# Designing a nanobody against a ferritin-like diiron protein

A helical surface that mixes oily side chains with charged ones poses a chemical problem: a binder must cover the hydrophobic patches without stranding the neighboring charges away from water. The target here, a ferritin-like diiron domain-containing protein from an Elusimicrobiota bacterium, offered such a surface, with methionines and isoleucines lying among acidic and basic residues. All structures were modelled, and every effect on binding was a computational judgment of the predicted interface, never a measurement.

Target sequence: MEKLLELLNLAFEMEYVDVFLYLKEAGMFKKKIVAGEKLAKIFEEFSQMELIHADRLAMKIIELGGKAHWTFRTLEPSSSLREVLKKHLESETKAYHLYSEIIKITEELDFNLILKGIREDEKEHIEKVTDILKKLK

Starting nanobody: DVQLVESGGGLVQPGGSLRLSCAASESIFRIGSMAWYRQGPGEQRELVAVIATSGKANYADSVKGRFTISRDNAKNMVYLLMSNLRPEDTAVYYCNRLYINPWGQGTQVTVSS

Co-folded model of the target and the binder:
Amino acid sequence: MEKLLELLNLAFEMEYVDVFLYLKEAGMFKKKIVAGEKLAKIFEEFSQMELIHADRLAMKIIELGGKAHWTFRTLEPSSSLREVLKKHLESETKAYHLYSEIIKITEELDFNLILKGIREDEKEHIEKVTDILKKLK
Amino acid sequence: DVQLVESGGGLVQPGGSLRLSCAASESIFRIGSMAWYRQGPGEQRELVAVIATSGKANYADSVKGRFTISRDNAKNMVYLLMSNLRPEDTAVYYCNRLYINPWGQGTQVTVSS
Repeated sequence: MEKLLELLNLAFEMEYVDVFLYLKEAGMFKKKIVAGEKLAKIFEEFSQMELIHADRLAMKIIELGGKAHWTFRTLEPSSSLREVLKKHLESETKAYHLYSEIIKITEELDFNLILKGIREDEKEHIEKVTDILKKLK
Repeated sequence: DVQLVESGGGLVQPGGSLRLSCAASESIFRIGSMAWYRQGPGEQRELVAVIATSGKANYADSVKGRFTISRDNAKNMVYLLMSNLRPEDTAVYYCNRLYINPWGQGTQVTVSS
């Protein structure tokens, strides 16, 4: 129980941070690069998905008697699109593995299926970010 | 605002098959994983199957090997092919996003001889 809540809170914080990072980055690059409007739409969609993930995790944390919490910190994305994408690739990969760890210790069958769905969403983000990175070269 | 429409339910004999359909708005469909749930008489709603935007599916143990979830992203449709149906599969079936959403009316599946 305590280990599960610990891992869920780590995942919640990661998703929460990415909600705001993707939104800030969408605004930052929208009018400053070629195809910035298209990139901004992709980042806005990722932000929406991360928010849905965060909400579902918060619901589960509260259901288990925990507190959904995060630490406020200044979010300072790089002005380099390449570095932004590399950082997101790293964080999305970490999230994928974290969900795999949570899946291993989750006994509730319905929640286990939900976690597998969320992990697949993270995998899709990894693939999309990778494709964008390849096209920058 | 009702943006999910389930269909394809009906009365079927044990061992039979049905194909359920779910039409979803583009805003619901594009964001992420979709799921089928079911609720039997006097029971809690339970998750049956999940399908990611990639097409990868995961199933509850009770239906694994008998049910197949699929999606058509171009048509914003999700499907549930149910085979080798049993009386315990009798329920109202709902599609939804995996996470949190308003529910549609569902479609009734009744397995009885």

Residues were numbered sequentially along each chain, without an antibody numbering scheme. Each candidate was made by changing the running best and was then compared with it.

1. With aspartate in place of Ile31 and phenylalanine in place of Tyr99, predicted affinity was lower. Ile31, in CDR1, had rested on target Met49 and Ile52, and Tyr99, in CDR3, on target Ile52 and Arg56. The candidate could not be placed reliably, so its contacts were unknown. A charge beside that oily patch was a plausible cost, though the lost hydroxyl may also have mattered.

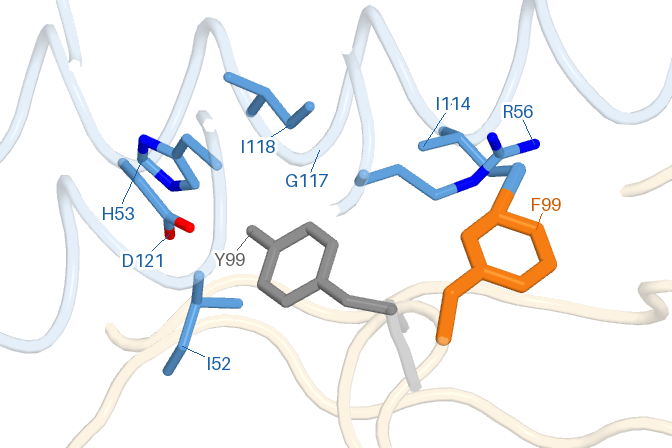
Phenylalanine in place of Tyr99 near target Ile52 and Arg56, with the old side chain gray, the new one orange and target residues blue. The close-ups each come from a single predicted structure, whose polar contacts are dashed; the description keeps to bonds found in a majority of the models.

2. Tyrosine in place of Gly32, isoleucine in place of Tyr99 and arginine in place of Ile100 left predicted affinity about the same. Tyr32 and Ile99 both met target Ile52, while Arg100 gave up the packing on target Met59. Binder Thr53 gained hydrogen bonds to target Asp121, but binder Lys56 lost its salt bridge to target Glu120. Gains and losses seemed to cancel, and the starting design stayed.

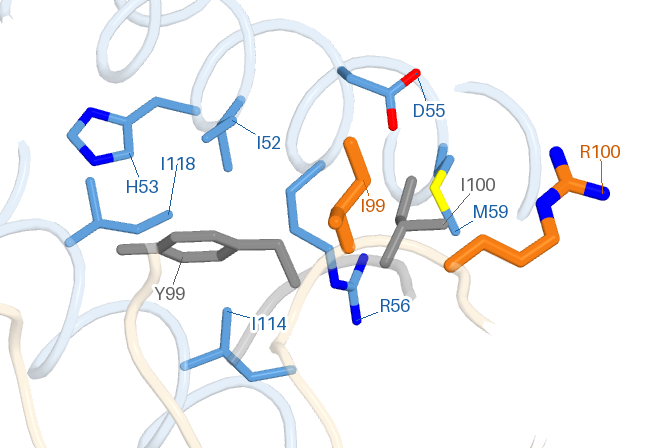
Isoleucine in place of Tyr99 and arginine in place of Ile100, with target Ile52, Arg56 and Met59.

3. Glycine in place of Arg30 made no appreciable difference to predicted affinity. The arginine's salt bridge to target Glu45 disappeared, and glycine only grazed target Gln48 and Met49. Binder Leu47 gained contact with target Ile114 while the CDR3 contacts shifted, which may have compensated. The change was not kept.

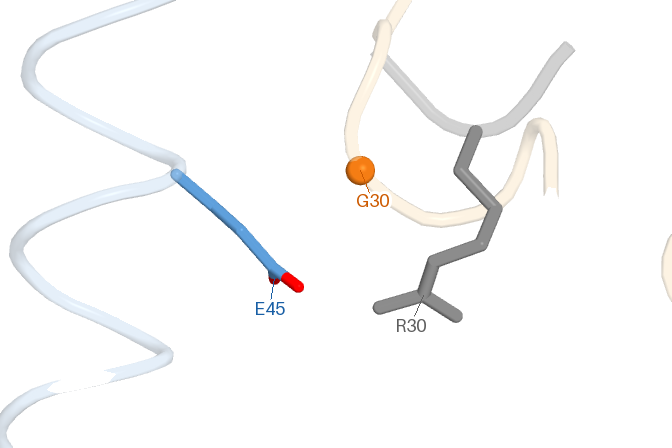
Glycine in place of Arg30, beside target Glu45.

4. Isoleucine in place of Arg97 left predicted affinity essentially level. Both side chains merely brushed target Ile52 from CDR3, so the more hydrophobic one apparently had little to bury. The starting design remained the running best.

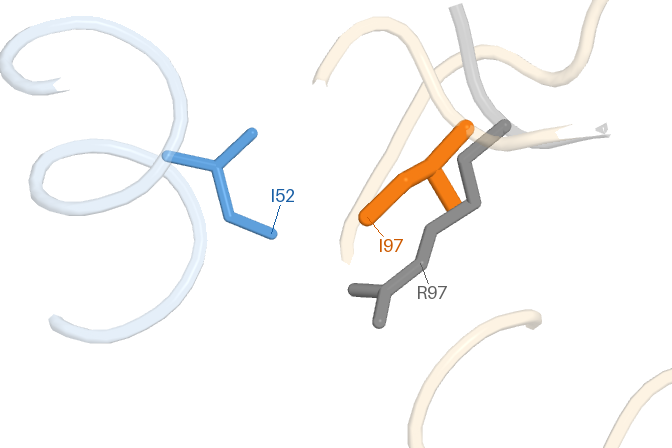
Isoleucine in place of Arg97, near target Ile52.

5. Valine in place of Tyr99 and threonine in place of Ile100 gave higher predicted affinity. Val99 kept the contact with target Ile52 but not Arg56, and Thr100 still lay on target Met59. Binder Ser33 added a backbone hydrogen bond to target Asp121 and binder Leu47 reached target Ile114, although binder Glu46 came near the like charge of target Asp110. The smaller pair may have let the nanobody seat more closely. Both changes entered the running best.

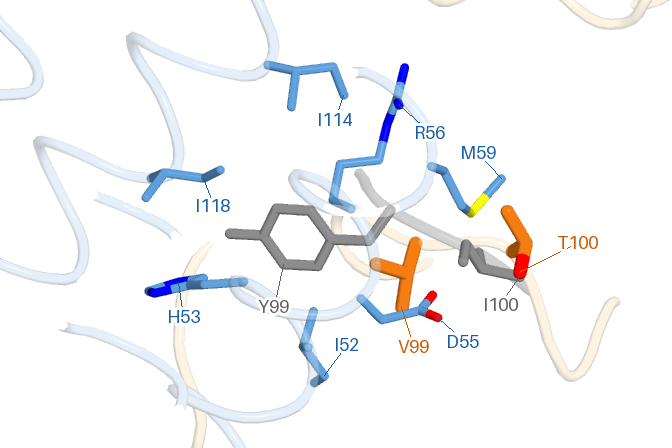
Valine in place of Tyr99 and threonine in place of Ile100, with target Ile52, Arg56 and Met59.

6. For aspartate in place of Val50, threonine in place of Tyr59 and phenylalanine in place of Leu98, predicted affinity was far lower. No dependable binding mode emerged. Val50, in CDR2, had covered target Leu113, which Tyr59 only skimmed, and Leu98 had fitted against target Gly117 and Ile118. Burying a carboxylate or crowding the helix with a ring could each have been responsible, and the changes were dropped.

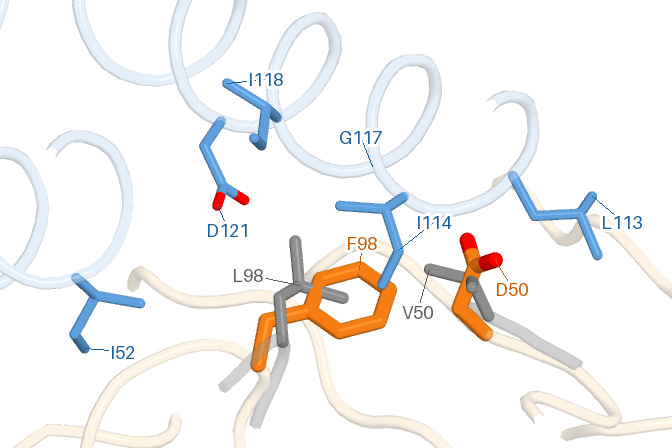
Phenylalanine in place of Leu98 and aspartate in place of Val50, laid onto the earlier pose with target Leu113, Gly117 and Ile118.

7. Asparagine in place of Arg30, valine in place of Asn58 and isoleucine in place of Tyr59 also made predicted affinity much lower. Arg30 had paired with target Glu45, despite the nearby positive charge of target Lys41. Asn58 had leaned on target Lys116, and Tyr59 was peripheral. With the new pose uncertain, the cause could not be traced, and the running best stood.

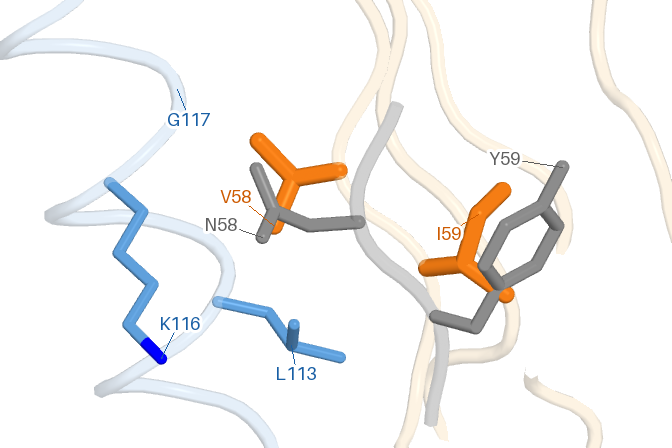
Valine in place of Asn58 and isoleucine in place of Tyr59, near target Leu113 and Lys116.

8. With tyrosine in place of Ile31 and glycine in place of Leu98, predicted affinity fell far lower. Ile31 had contacted target Glu45 and Met49, and the model found no convincing arrangement for the candidate. Removing the leucine probably left a gap over target Gly117 and Ile118, although the tyrosine's share was unknown. Neither change was retained.

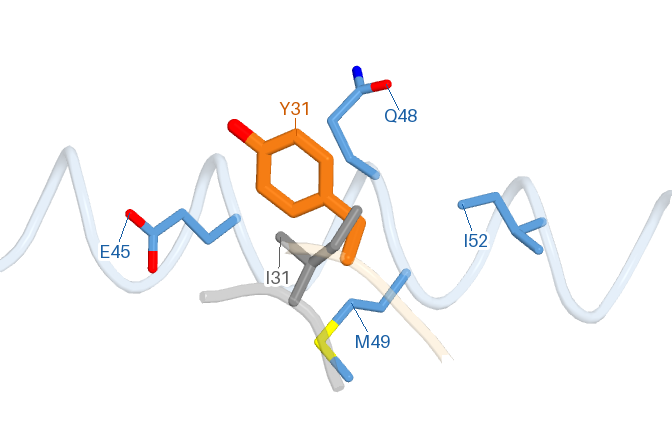
Tyrosine in place of Ile31, with target Glu45, Met49 and Ile52.

9. Asparagine in place of Ser33, arginine in place of Ser54 and phenylalanine in place of Leu98 were discarded with much lower predicted affinity. Asn33 kept a hydrogen bond to the backbone of target Gly117 but lost serine's bonds to target Asp121. Phe98 shifted from target Gly117 and Ile118 to Ile114 and Arg56. Arg54 reached target Glu124 without forming a salt bridge, and binder Lys56 lost its own to target Glu120. Larger side chains seemed to disturb a close fit.

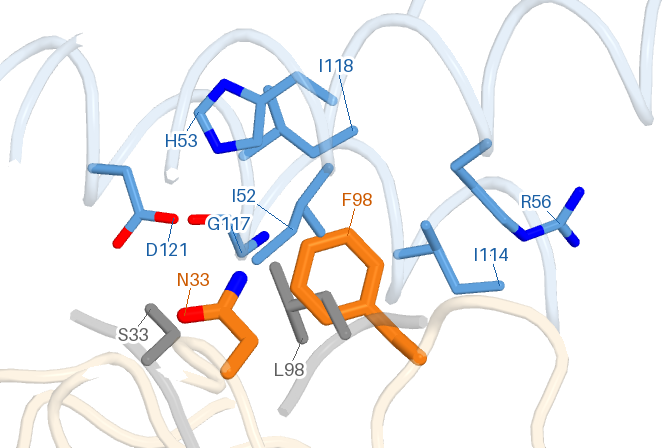
Phenylalanine in place of Leu98 and asparagine in place of Ser33, with target Ile114, Gly117 and Asp121.

10. Tyrosine in place of Gly32 and tryptophan in place of Tyr59 brought a far lower predicted affinity. Tyr32 again met target Ile52, and Trp59 stayed at the fringe of target Leu113. Binder Ser33 lost hydrogen bonds to target Gly117 and Asp121, and binder Leu47 left target Ile114. Since Tyr32 had been tolerated in candidate 2, either the tryptophan or the different surroundings may have mattered. The running best held.

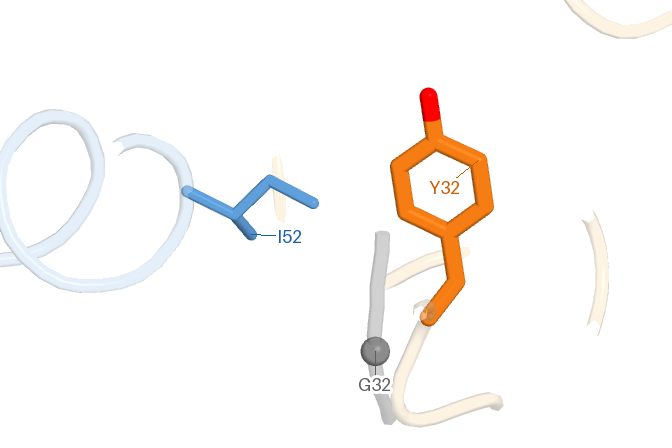
Tyrosine in place of Gly32 beside target Ile52, with the old binder laid onto the new pose.

11. Given alanine in place of Arg30, phenylalanine in place of Val50 and methionine in place of Val99, predicted affinity was much lower. The candidate had no trustworthy pose and was set aside. The arginine's link to target Glu45 was necessarily gone, and the compact valines on target Leu113 and Ile52 had given way to larger groups. Hydrophobic character alone apparently did not ensure a fit.

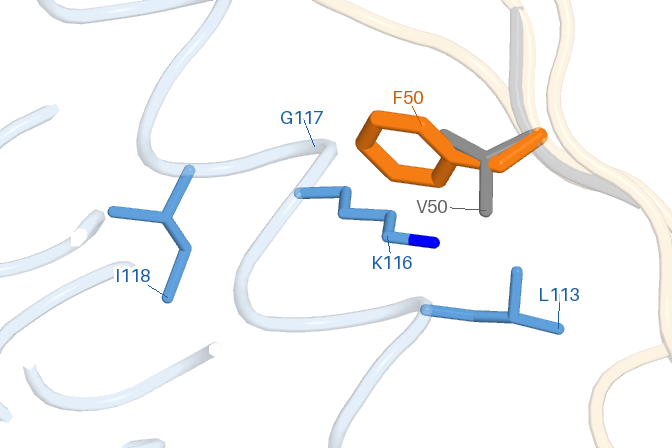
Phenylalanine in place of Val50, laid onto the earlier pose near target Leu113 and Lys116.

12. Glycine in place of Arg30, now tried alongside Val99 and Thr100, gave lower predicted affinity and was not kept. Besides the salt bridge to target Glu45, the binder lost that between its Lys56 and target Glu120, and the contact of its Arg97 with target Ile52. The same change had been neutral in candidate 3, so its effect evidently depended on the rest of the interface.

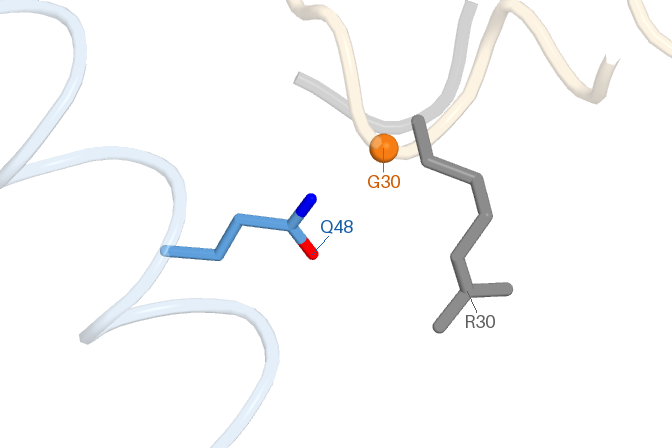
Glycine in place of Arg30 near target Gln48, with the old binder laid onto the new pose.

13. With glutamine in place of Val99 and tryptophan in place of Thr100, predicted affinity came out lower. Gln99 left target Ile52, and Trp100 moved from target Met59 onto Ile52 and Asp55. Binder Leu98 lost its hold on target Gly117 and Ile118, suggesting that the bulkier pair displaced CDR3. The smaller pair stayed.

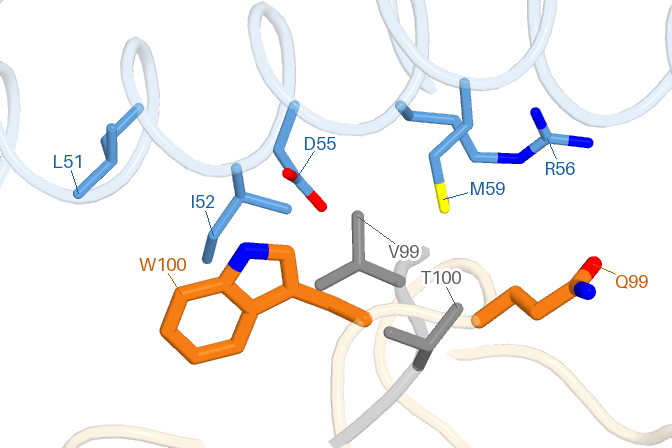
Tryptophan in place of Thr100 and glutamine in place of Val99, with target Ile52, Asp55 and Met59.

14. Glycine in place of Ser33, leucine in place of Asn58 and threonine in place of Arg97 also yielded lower predicted affinity. Leu58 preserved the contact with target Lys116, but Thr97 fell short of target Ile52 and Gly33 made none of serine's hydrogen bonds to target Gly117 and Asp121. The lost bonds were a likely cost, though not an isolated one. Nothing was carried forward.

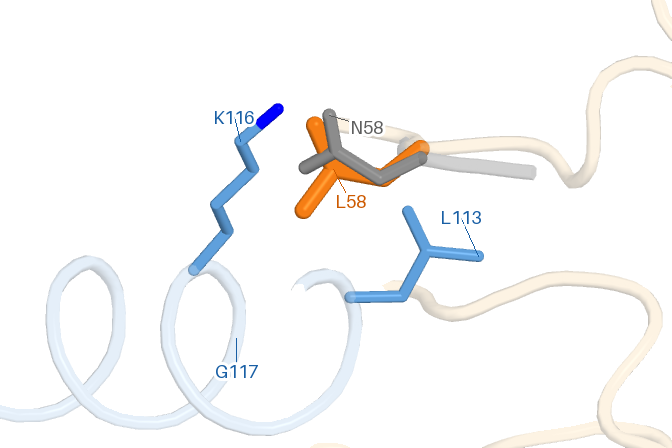
Leucine in place of Asn58, beside target Lys116.

15. For glycine in place of Arg30, tryptophan in place of Ile31 and aspartate in place of Asn101, predicted affinity was higher. Gly30 traded the salt bridge for a backbone-to-backbone hydrogen bond with target Met49, and Trp31 lay on target Ile52, where Ile31 had contacted Glu45 and Met49. Position 101 made no lasting contact before or after. Glycine's flexibility may have helped CDR1 accommodate the broad ring, but credit belonged to the set, which became the running best.

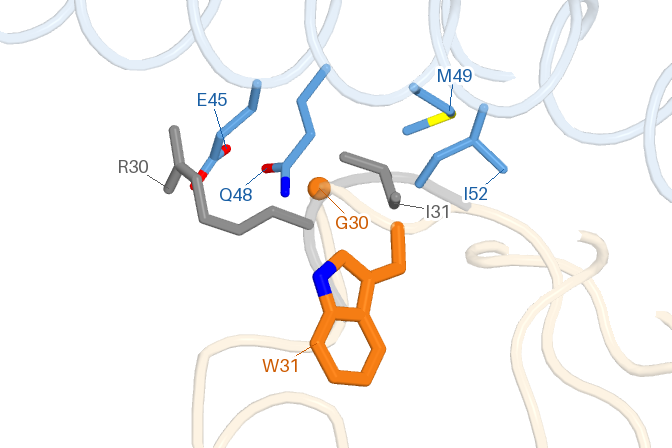
Glycine in place of Arg30 and tryptophan in place of Ile31 near target Glu45, Met49 and Ile52, with the old binder laid onto the new pose.

16. Glycine in place of Ser54 gave a higher predicted affinity. Serine had only skirted target Glu120 and Glu124, and glycine too made little contact. The gains lay elsewhere: binder Thr53 added packing on target Met49 and a backbone hydrogen bond to target Asp121, and binder Phe29 reached target Lys128. Glycine may have allowed CDR2 to turn closer to the helix. This change joined the running best.

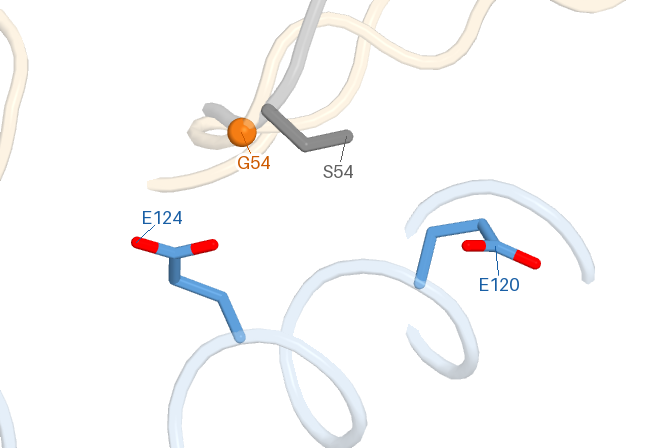
Glycine in place of Ser54, near target Glu120 and Glu124.

17. With isoleucine in place of Gly30, valine in place of Trp31 and leucine in place of Thr53, predicted affinity was lower. Position 30 lost its backbone bond to target Met49, and Val31 sat on target Glu45, Gln48 and Met49 instead of Ile52. Leu53 kept its backbone bond to target Asp121 but packed only against target Glu124. Binder Phe29 also left target Glu45 and Lys128. The fit of both loops seemed to suffer, so the running best was unchanged.

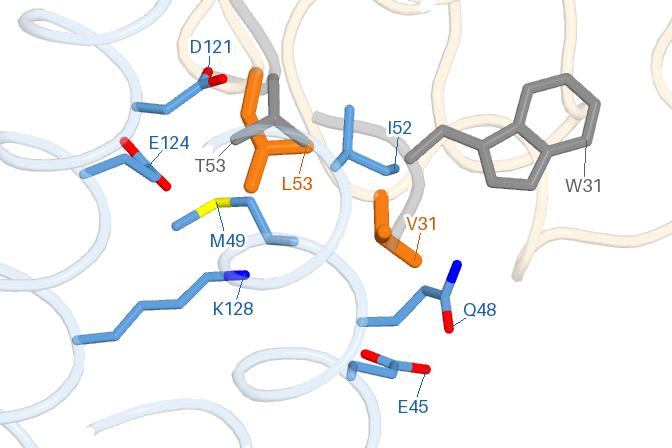
Leucine in place of Thr53 and valine in place of Trp31, with target Met49, Ile52, Asp121 and Glu124.

18. Isoleucine in place of Trp31, tyrosine in place of Val99 and glycine in place of Asp101 left predicted affinity far lower. Ile31 still touched target Ile52, but Tyr99 moved from target Ile52 and Asp55 to Met59, and binder Arg97 lost Ile52 as well. Position 101 remained without a steady partner. Poorer coverage of target Ile52 was a possible explanation, and the candidate was dropped.

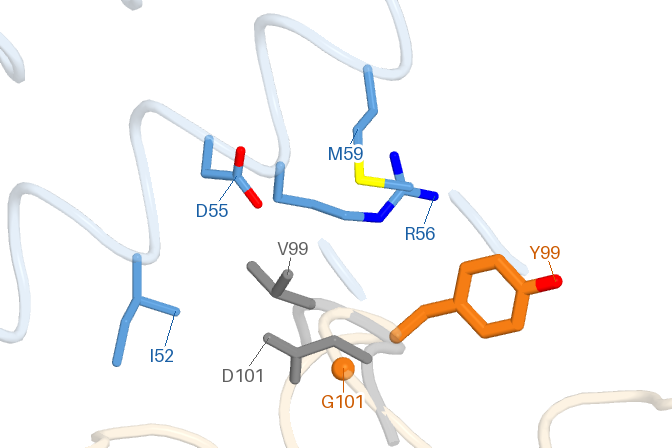
Tyrosine in place of Val99 and glycine in place of Asp101, with target Ile52, Asp55 and Met59.

The best design overall was candidate 16, which differed from the start by Gly30, Trp31, Gly54, Val99, Thr100 and Asp101. Its interface was modelled with confidence, and its predicted affinity was far higher than that of the starting nanobody.

Final nanobody: DVQLVESGGGLVQPGGSLRLSCAASESIFGWGSMAWYRQGPGEQRELVAVIATGGKANYADSVKGRFTISRDNAKNMVYLLMSNLRPEDTAVYYCNRLVTDPWGQGTQVTVSS

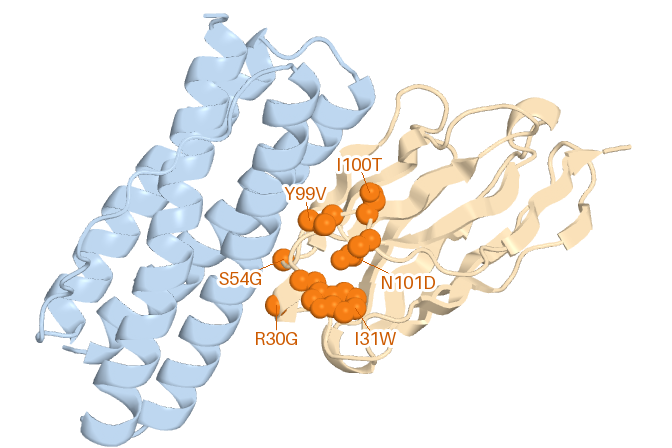
The final complex, with the target pale blue, the binder pale orange and the side chains that differ from the start shown as orange spheres.

The predictions favored a binder that covered two hydrophobic patches. Around target Met49 and Ile52, they favored aromatic Phe29 and Trp31, a flexible Gly30 offering a backbone hydrogen bond, and a compact Val99 beside Thr100. Along target Leu113, Ile114 and Ile118, they favored the moderate aliphatic side chains of binder Leu47, Val50 and Leu98. Small polar residues supplied the hydrogen bonds: binder Ser33 to target Gly117 and Asp121, and binder Thr53 to Asp121, helped by glycine at binder position 54.

The predictions disfavored candidates that put aspartate against either patch, replaced binder Ser33 or Leu98, or enlarged the valines at binder positions 50 and 99. Most of these changes came in groups, so their individual costs remained uncertain. The final interface held no salt bridge, suggesting that on this charged surface the predictions favored close packing and short hydrogen bonds over charge pairing.